Student: A phenylalanine sits in a loop of the toxin YoeB, beside a stretch of strands and an acidic helix, and a nanobody is designed against that site.

The target sequence is: MSERKLAWTDEAWKDYIYWQSQDKKTLKRINKLIKETKSLPFEGIGKPEPLKENLSGFWSRRIDDTNRLVYAVDDDYLTIISCRYHYQL

The starting nanobody is: EVQLVESGGGVVQPGGSLRLSCAASGFTISSSAMSWVRQAPGKGPEWVSSILTRQDIKLYADSVKGRFTISRDNSKNTLYLQMNSLRPEDTALYYCAKENVRRGGTEYSSQGTLVTVSS

Here is the predicted structure of the unmutated complex.
Amino acid sequence: MSERKLAWTDEAWKDYIYWQSQDKKTLKRINKLIKETKSLPFEGIGKPEPLKENLSGFWSRRIDDTNRLVYAVDDDYLTIISCRYHYQL
Amino acid sequence: EVQLVESGGGVVQPGGSLRLSCAASGFTISSSAMSWVRQAPGKGPEWVSSILTRQDIKLYADSVKGRFTISRDNSKNTLYLQMNSLRPEDTALYYCAKENVRRGGTEYSSQGTLVTVSS
């Protein structure tokens, strides 16, 4: 019995470090989302849904109004792809 | 300018194999999220496979897992889809795409190459 390992893209890690220095509440929210995603990758808090159009295999969970946790799941890894922004004008 | 040009489609018998290629120009696939998508006649698009090329993380739809393999050759800036154990239901127009993971949509896509699996 093993949980998926956690991996980060460079972009996601930069996002995560940003939150460490800018907004501890958002960082705590991200940590909660990641913890739940490791055990329940497609259910739970943040309204997990396939990234728009469902044509990429990536998933999204809501951090807040403007930020999303974007991730991919396979048998071995939960990979965090992005955890800052979502909307661009 | 960005271009994605695919090739390798054709007609094959059930159980056969094909390898699709997608040559990219105007950007480097080695640090991109790339996908293969297919569309059968009269149906909507269906995701097939994706790769996070920098991390070498490969994802597959359940319908193709174990039969298809996504890969790339960074020196040729080219994405591949090796399709084995082909079935009639794999018949579709196959195209490759560059994904924008922050916006959640396809940034660029190719025109498509037809794969027909029939007796």

Tutor: That residue is the target's Phe58. All structures and binding effects here are computed predictions, not experimental results. Each variant is compared with the parent sequence, the best design up to that point.

Student: What happens when the binder takes R102Y and T106Y?

Tutor: It becomes a much poorer predicted binder. The binder's Arg102 forms a salt bridge with target Asp15 and hydrogen bonds to Ser82 and the Arg84 backbone, while its Thr106 only grazes target Glu53. The variant has no reliable pose. Losing the positive charge is a plausible cause, though the mutations aren't separated.

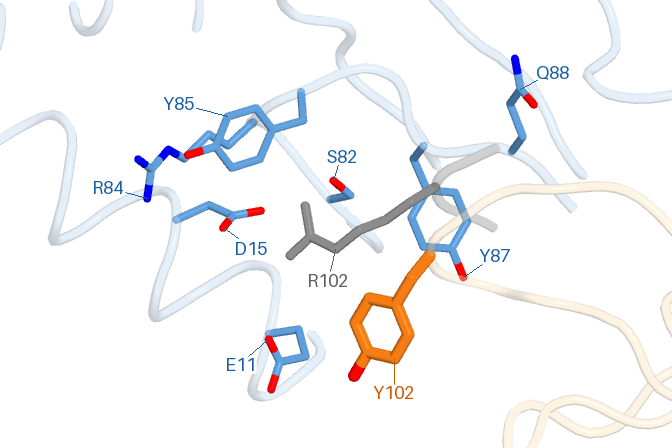
R102Y, with the old side chain gray, the new one orange, and target residues including Asp15, Ser82 and Arg84 blue. Only one of the repeated predictions is pictured each time, with dashes for its possible hydrogen bonds; only those that persist from model to model count as bonds in the text.

Student: What about I57T?

Tutor: This variant is expected to be a weaker binder. The binder's Ile57 rests against Thr79 on a target strand, which the smaller, more polar threonine hardly reaches. The pose shifts, and a new hydrogen bond from binder Gln55 to the target's Trp8 backbone apparently doesn't compensate.

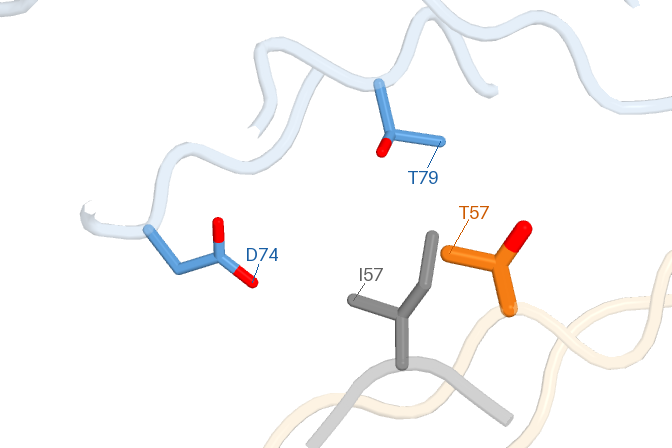
I57T beside target Asp74 and Thr79.

Student: And I57S with V101L?

Tutor: The pair gives a poorer predicted binder. Serine loses the packing against target Thr79, whereas leucine at 101 meets target Phe58 and Ile81 just as valine does. That points toward position 57 without proving it responsible.

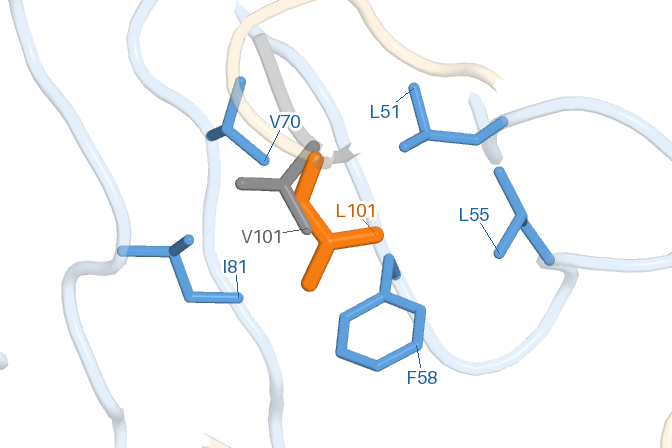
V101L among target residues including Phe58 and Ile81.

Student: How do Q55R and V101S fare?

Tutor: A far weaker binder is expected. In the parent sequence, Gln55 lies against target Thr9, and Val101 covers the target's hydrophobic Phe58 and Ile81. The variant cannot be placed with confidence. Serine seems ill suited to that oily patch, but the arginine may contribute too.

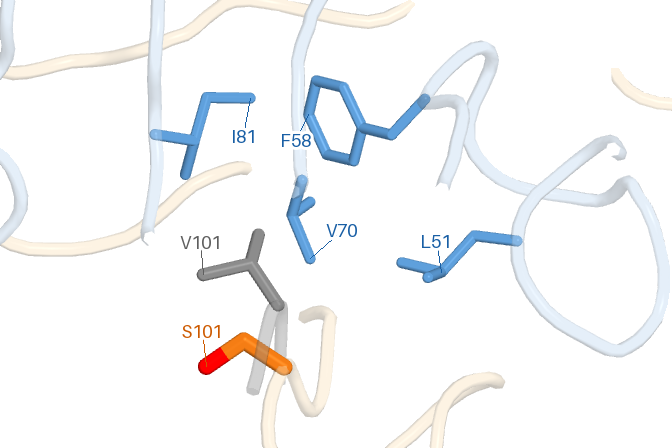
V101S, overlaid on the parent pose, near target Phe58 and Ile81.

Student: What does V101Q do alone?

Tutor: It makes a much poorer predicted binder, again without a dependable pose. This isolates position 101: a longer, polar side chain probably fits badly where valine meets target Phe58 and Ile81, since burying an amide without hydrogen bond partners is costly.

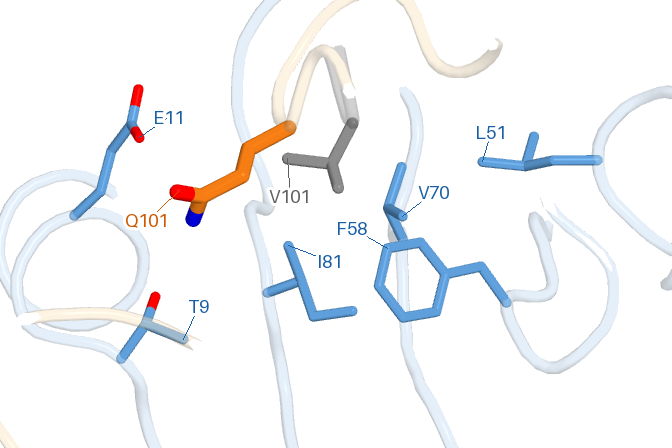
V101Q with target Leu51, Phe58, Val70 and Ile81.

Student: What comes of A33I with S35F?

Tutor: This is a better predicted binder, and it becomes the parent sequence. Binder Ser35 only brushes target Ser56, whereas phenylalanine packs against Asn54 in the same loop. Ile33 makes only light contact with target Phe58 and Ile81, although alanine sits against Phe58. The pose shifts, bringing binder Leu52 onto target Thr79 and letting binder Gln55 bond to the Trp8 backbone. Neither mutation can take the credit alone.

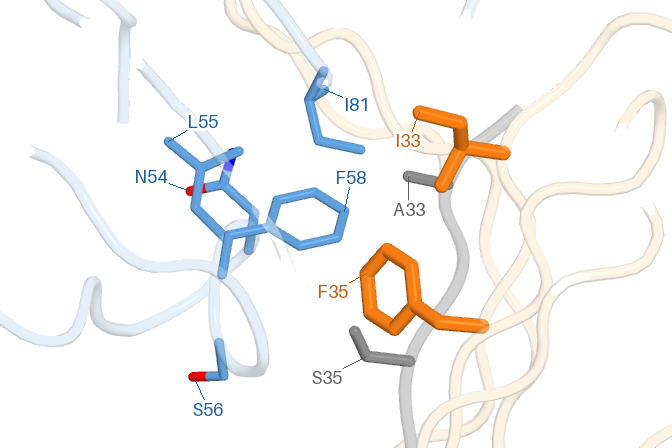
A33I and S35F near target Asn54, Ser56, Phe58 and Ile81.

Student: How about L52F and R102T?

Tutor: Together they are expected to give a much weaker binder. In the parent sequence, Leu52 lies on target Thr79 and Ile81, and Arg102 now pairs with both Glu11 and Asp15 of the target helix. No trustworthy pose emerges for the variant. Crowding at 52, lost charge at 102, or both could explain it.

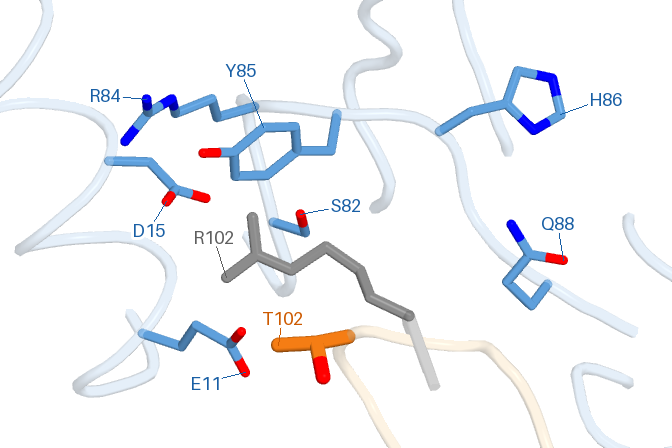
R102T, overlaid on the parent pose, with target Glu11, Asp15 and Tyr85.

Student: And L59F with V101S?

Tutor: That variant is a far poorer predicted binder, with no settled pose. Binder Leu59 normally fits against target Phe58 and Ala72. Val101 of the binder now touches target Leu55 and shares a backbone hydrogen bond with Gln88. Serine could in principle keep that bond, so lost hydrophobic surface or the bulkier ring at 59 seems a likelier cause.

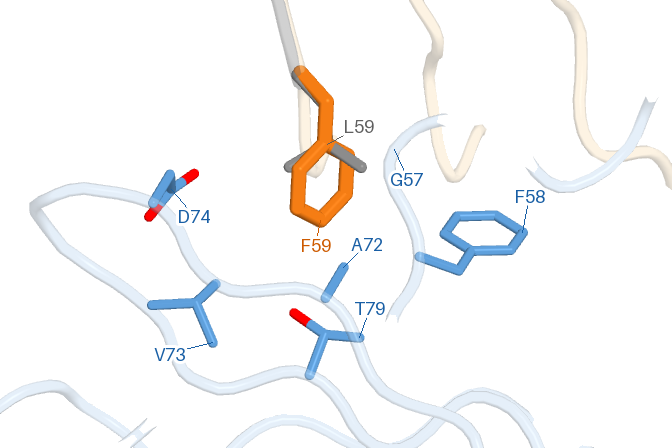
L59F, overlaid on the parent pose, near target Phe58 and Ala72.

Student: What does L59Y do?

Tutor: It yields a poorer predicted binder. Tyrosine keeps leucine's contact with target Ala72 but loses Phe58, and the binder's Leu52 and Ile57 come off target Ile81 and Thr79, respectively. The ring may disturb the fit along the strands.

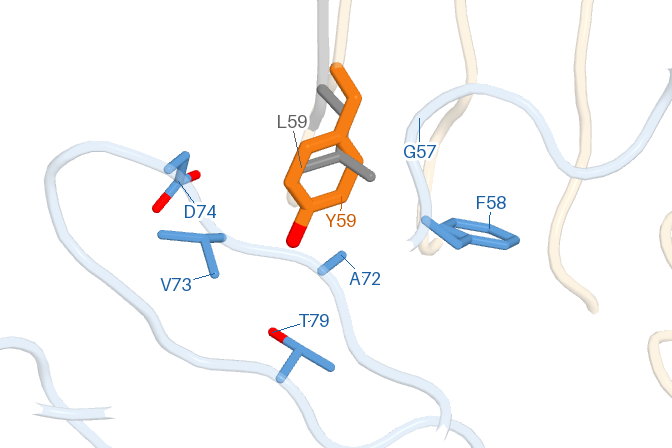
L59Y beside target Phe58, Ala72 and Thr79.

Student: What about R102L by itself?

Tutor: A much weaker binder is expected, and its placement is uncertain. Leucine can replace neither arginine's salt bridges to target Glu11 and Asp15 nor its hydrogen bond to the Arg84 backbone. All three variants lacking Arg102 fare very badly, suggesting that the acidic helix needs a positive partner.

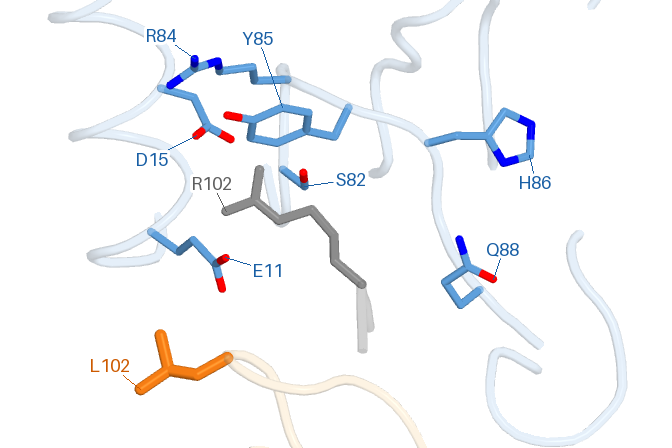
R102L, overlaid on the parent pose, with target Glu11, Asp15 and Arg84.

Student: How does I57L fare?

Tutor: It is a poorer predicted binder. Isoleucine packs against target Tyr77 and Thr79; leucine keeps Thr79 but trades Tyr77 for the charged Asp74. Binder Leu59 also loses target Ala72. Since the two side chains are the same size, branching seems to matter.

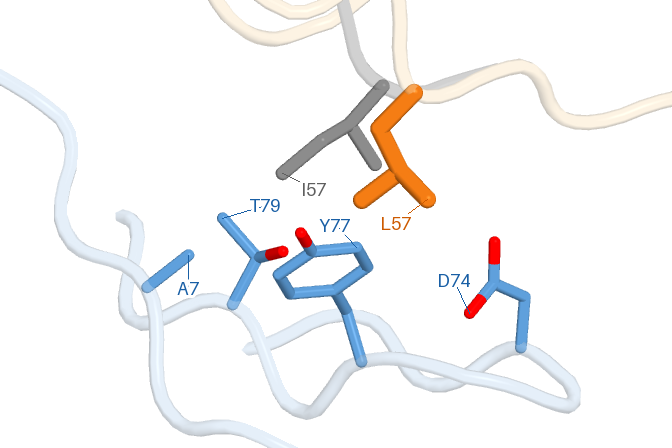
I57L among target Asp74, Tyr77 and Thr79.

Student: And R54G?

Tutor: This one is expected to be a weaker binder. The binder's Arg54 forms a salt bridge with target Asp10, while glycine makes no lasting contact. Neighboring Gln55 also loses its bond to the target's Trp8 backbone, perhaps because glycine loosens the loop.

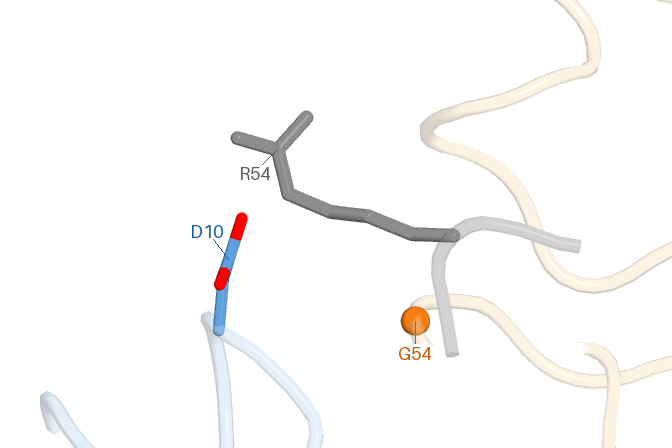
R54G with target Asp10.

Student: What happens with L59T?

Tutor: The result is a much poorer predicted binder that finds no convincing pose. Threonine is shorter and more polar, and probably cannot span target Phe58 and Ala72 as leucine does.

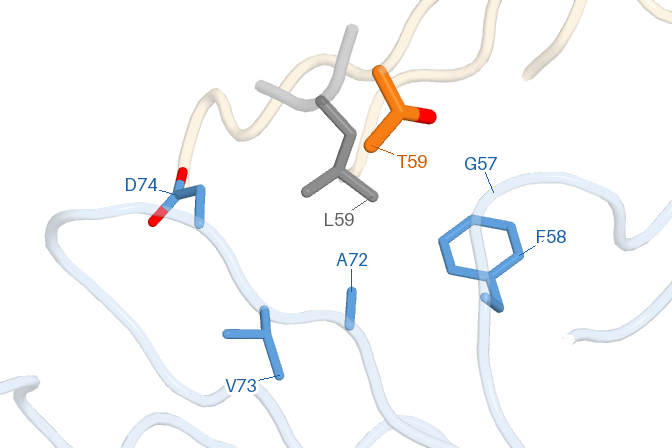
L59T near target Phe58 and Ala72.

Student: What about E99Y?

Tutor: It is expected to be a stronger binder, so Tyr99 joins Ile33 and Phe35 in the parent sequence. Glutamate hydrogen bonds to target Asn54 and touches Leu55; tyrosine instead packs against Phe58. The binder's Phe35 and Val37 also gain contact with target Leu55, though its Val101 loses that contact. An aromatic ring plausibly suits this hydrophobic surface better than a negative charge.

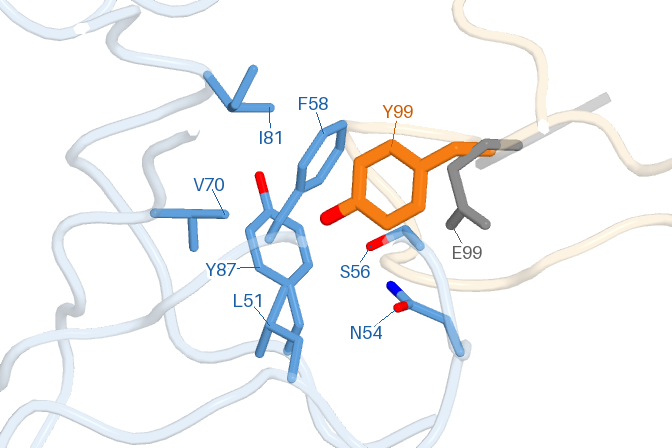
E99Y with target Leu51, Asn54, Ser56 and Phe58.

Student: How do I57F and G104R fare?

Tutor: They make a far poorer predicted binder. Phenylalanine keeps the contact with target Tyr77 and adds Ala7, while position 104 goes from skimming target Tyr87 to skimming Gln88. Binder Gln55 loses its bond to target Trp8, and binder Val101 leaves Ile81. These changes don't clearly explain so large a drop, or show which mutation causes it.

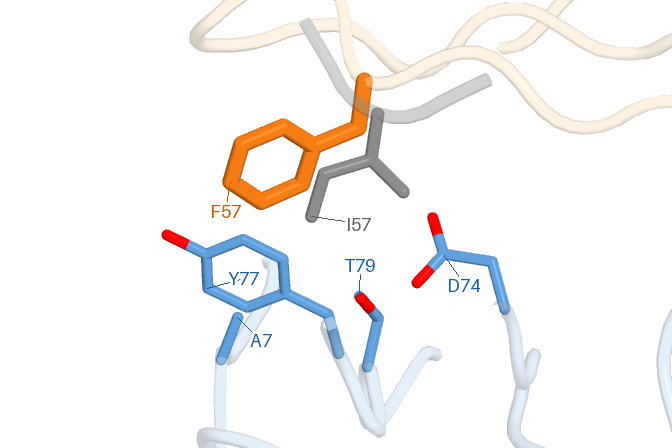
I57F beside target Ala7 and Tyr77.

Student: What does L59Y do in this parent sequence?

Tutor: Here a much weaker binder is expected. Tyrosine gains a hydrogen bond to target Thr79 and contact with Val73, but again gives up Phe58. The pose shifts, and binder Phe35 and Val37 lose target Leu55. The added bond apparently cannot repay the disrupted packing.

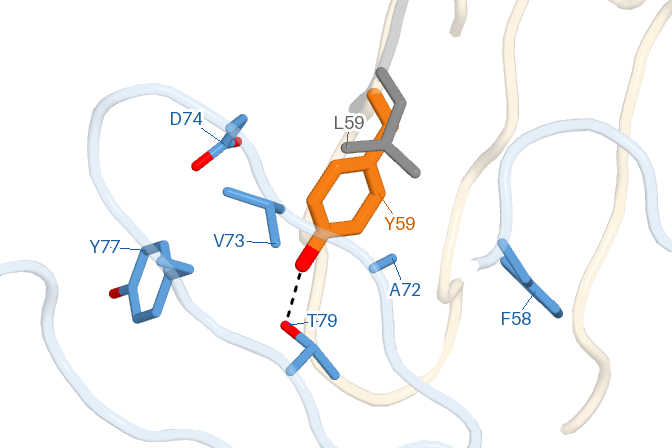
L59Y with target Phe58, Ala72, Val73 and Thr79.

Student: And R103S?

Tutor: It is an essentially equivalent predicted binder, and the parent sequence keeps Arg103. Either side chain only grazes target Tyr87, so this charge seems to contribute little, unlike its neighbor's.

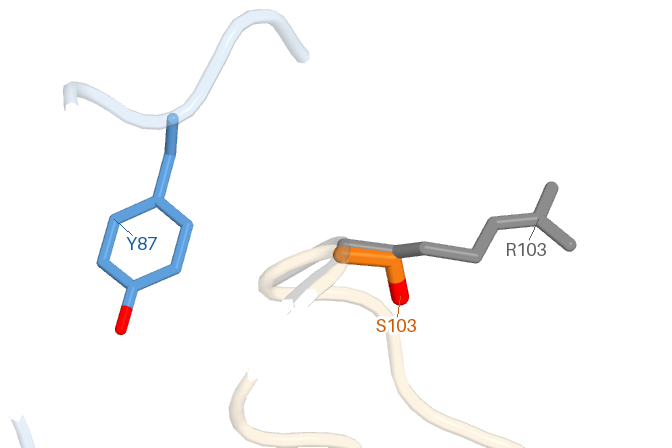
R103S near target Tyr87.

Student: What comes of F35S?

Tutor: This gives a better predicted binder and is kept. Phenylalanine presses against target Leu55 and Ser56, which the restored serine scarcely touches, so the contacts don't explain the gain. With Tyr99 present, the binder may simply have less room for another ring.

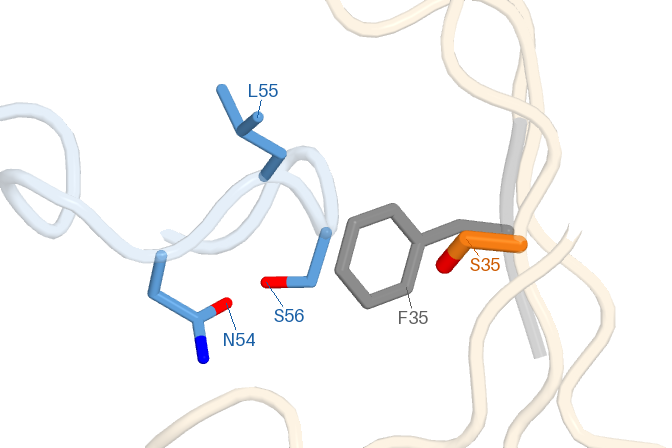
F35S beside target Asn54, Leu55 and Ser56.

Student: Which design is best overall?

Tutor: The one carrying just A33I and E99Y. It is a far better predicted binder than the start, with a confidently modelled interface.

Its sequence is: EVQLVESGGGVVQPGGSLRLSCAASGFTISSSIMSWVRQAPGKGPEWVSSILTRQDIKLYADSVKGRFTISRDNSKNTLYLQMNSLRPEDTALYYCAKYNVRRGGTEYSSQGTLVTVSS

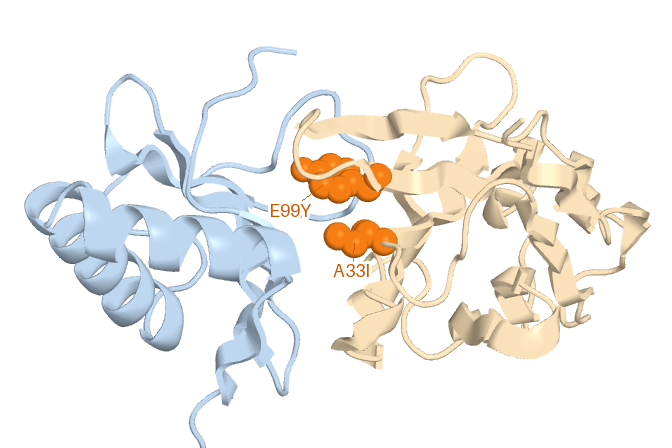
The final complex, with the target pale blue, the binder pale orange, and the side chains changed by A33I and E99Y as orange spheres.

Student: So what does this target want from a binder?

Tutor: The predictions favor a close hydrophobic fit around target Phe58, supplied by the binder's Ile33, Leu52, Leu59 and aromatic Tyr99. Nearby, binder Val101 covers target Ile81, binder Ile57 meets Tyr77, and the binder's Val37, Pro45 and Trp47 gather around Leu55. They also favor arginines at binder positions 102 and 54, pairing with target Asp15 and Asp10, with 102 appearing the more important. Hydrogen bonds to the target backbone complete the interface, from binder Trp47 and Ser50 to Ser56 and from binder Gln55 to Trp8.

The predictions disfavor removing either of those arginines, putting polar residues at 101, or exchanging Ile57 or Leu59 for smaller polar or larger aromatic side chains; even leucine does worse at 57. Once Tyr99 is present, they prefer a small serine to phenylalanine at 35.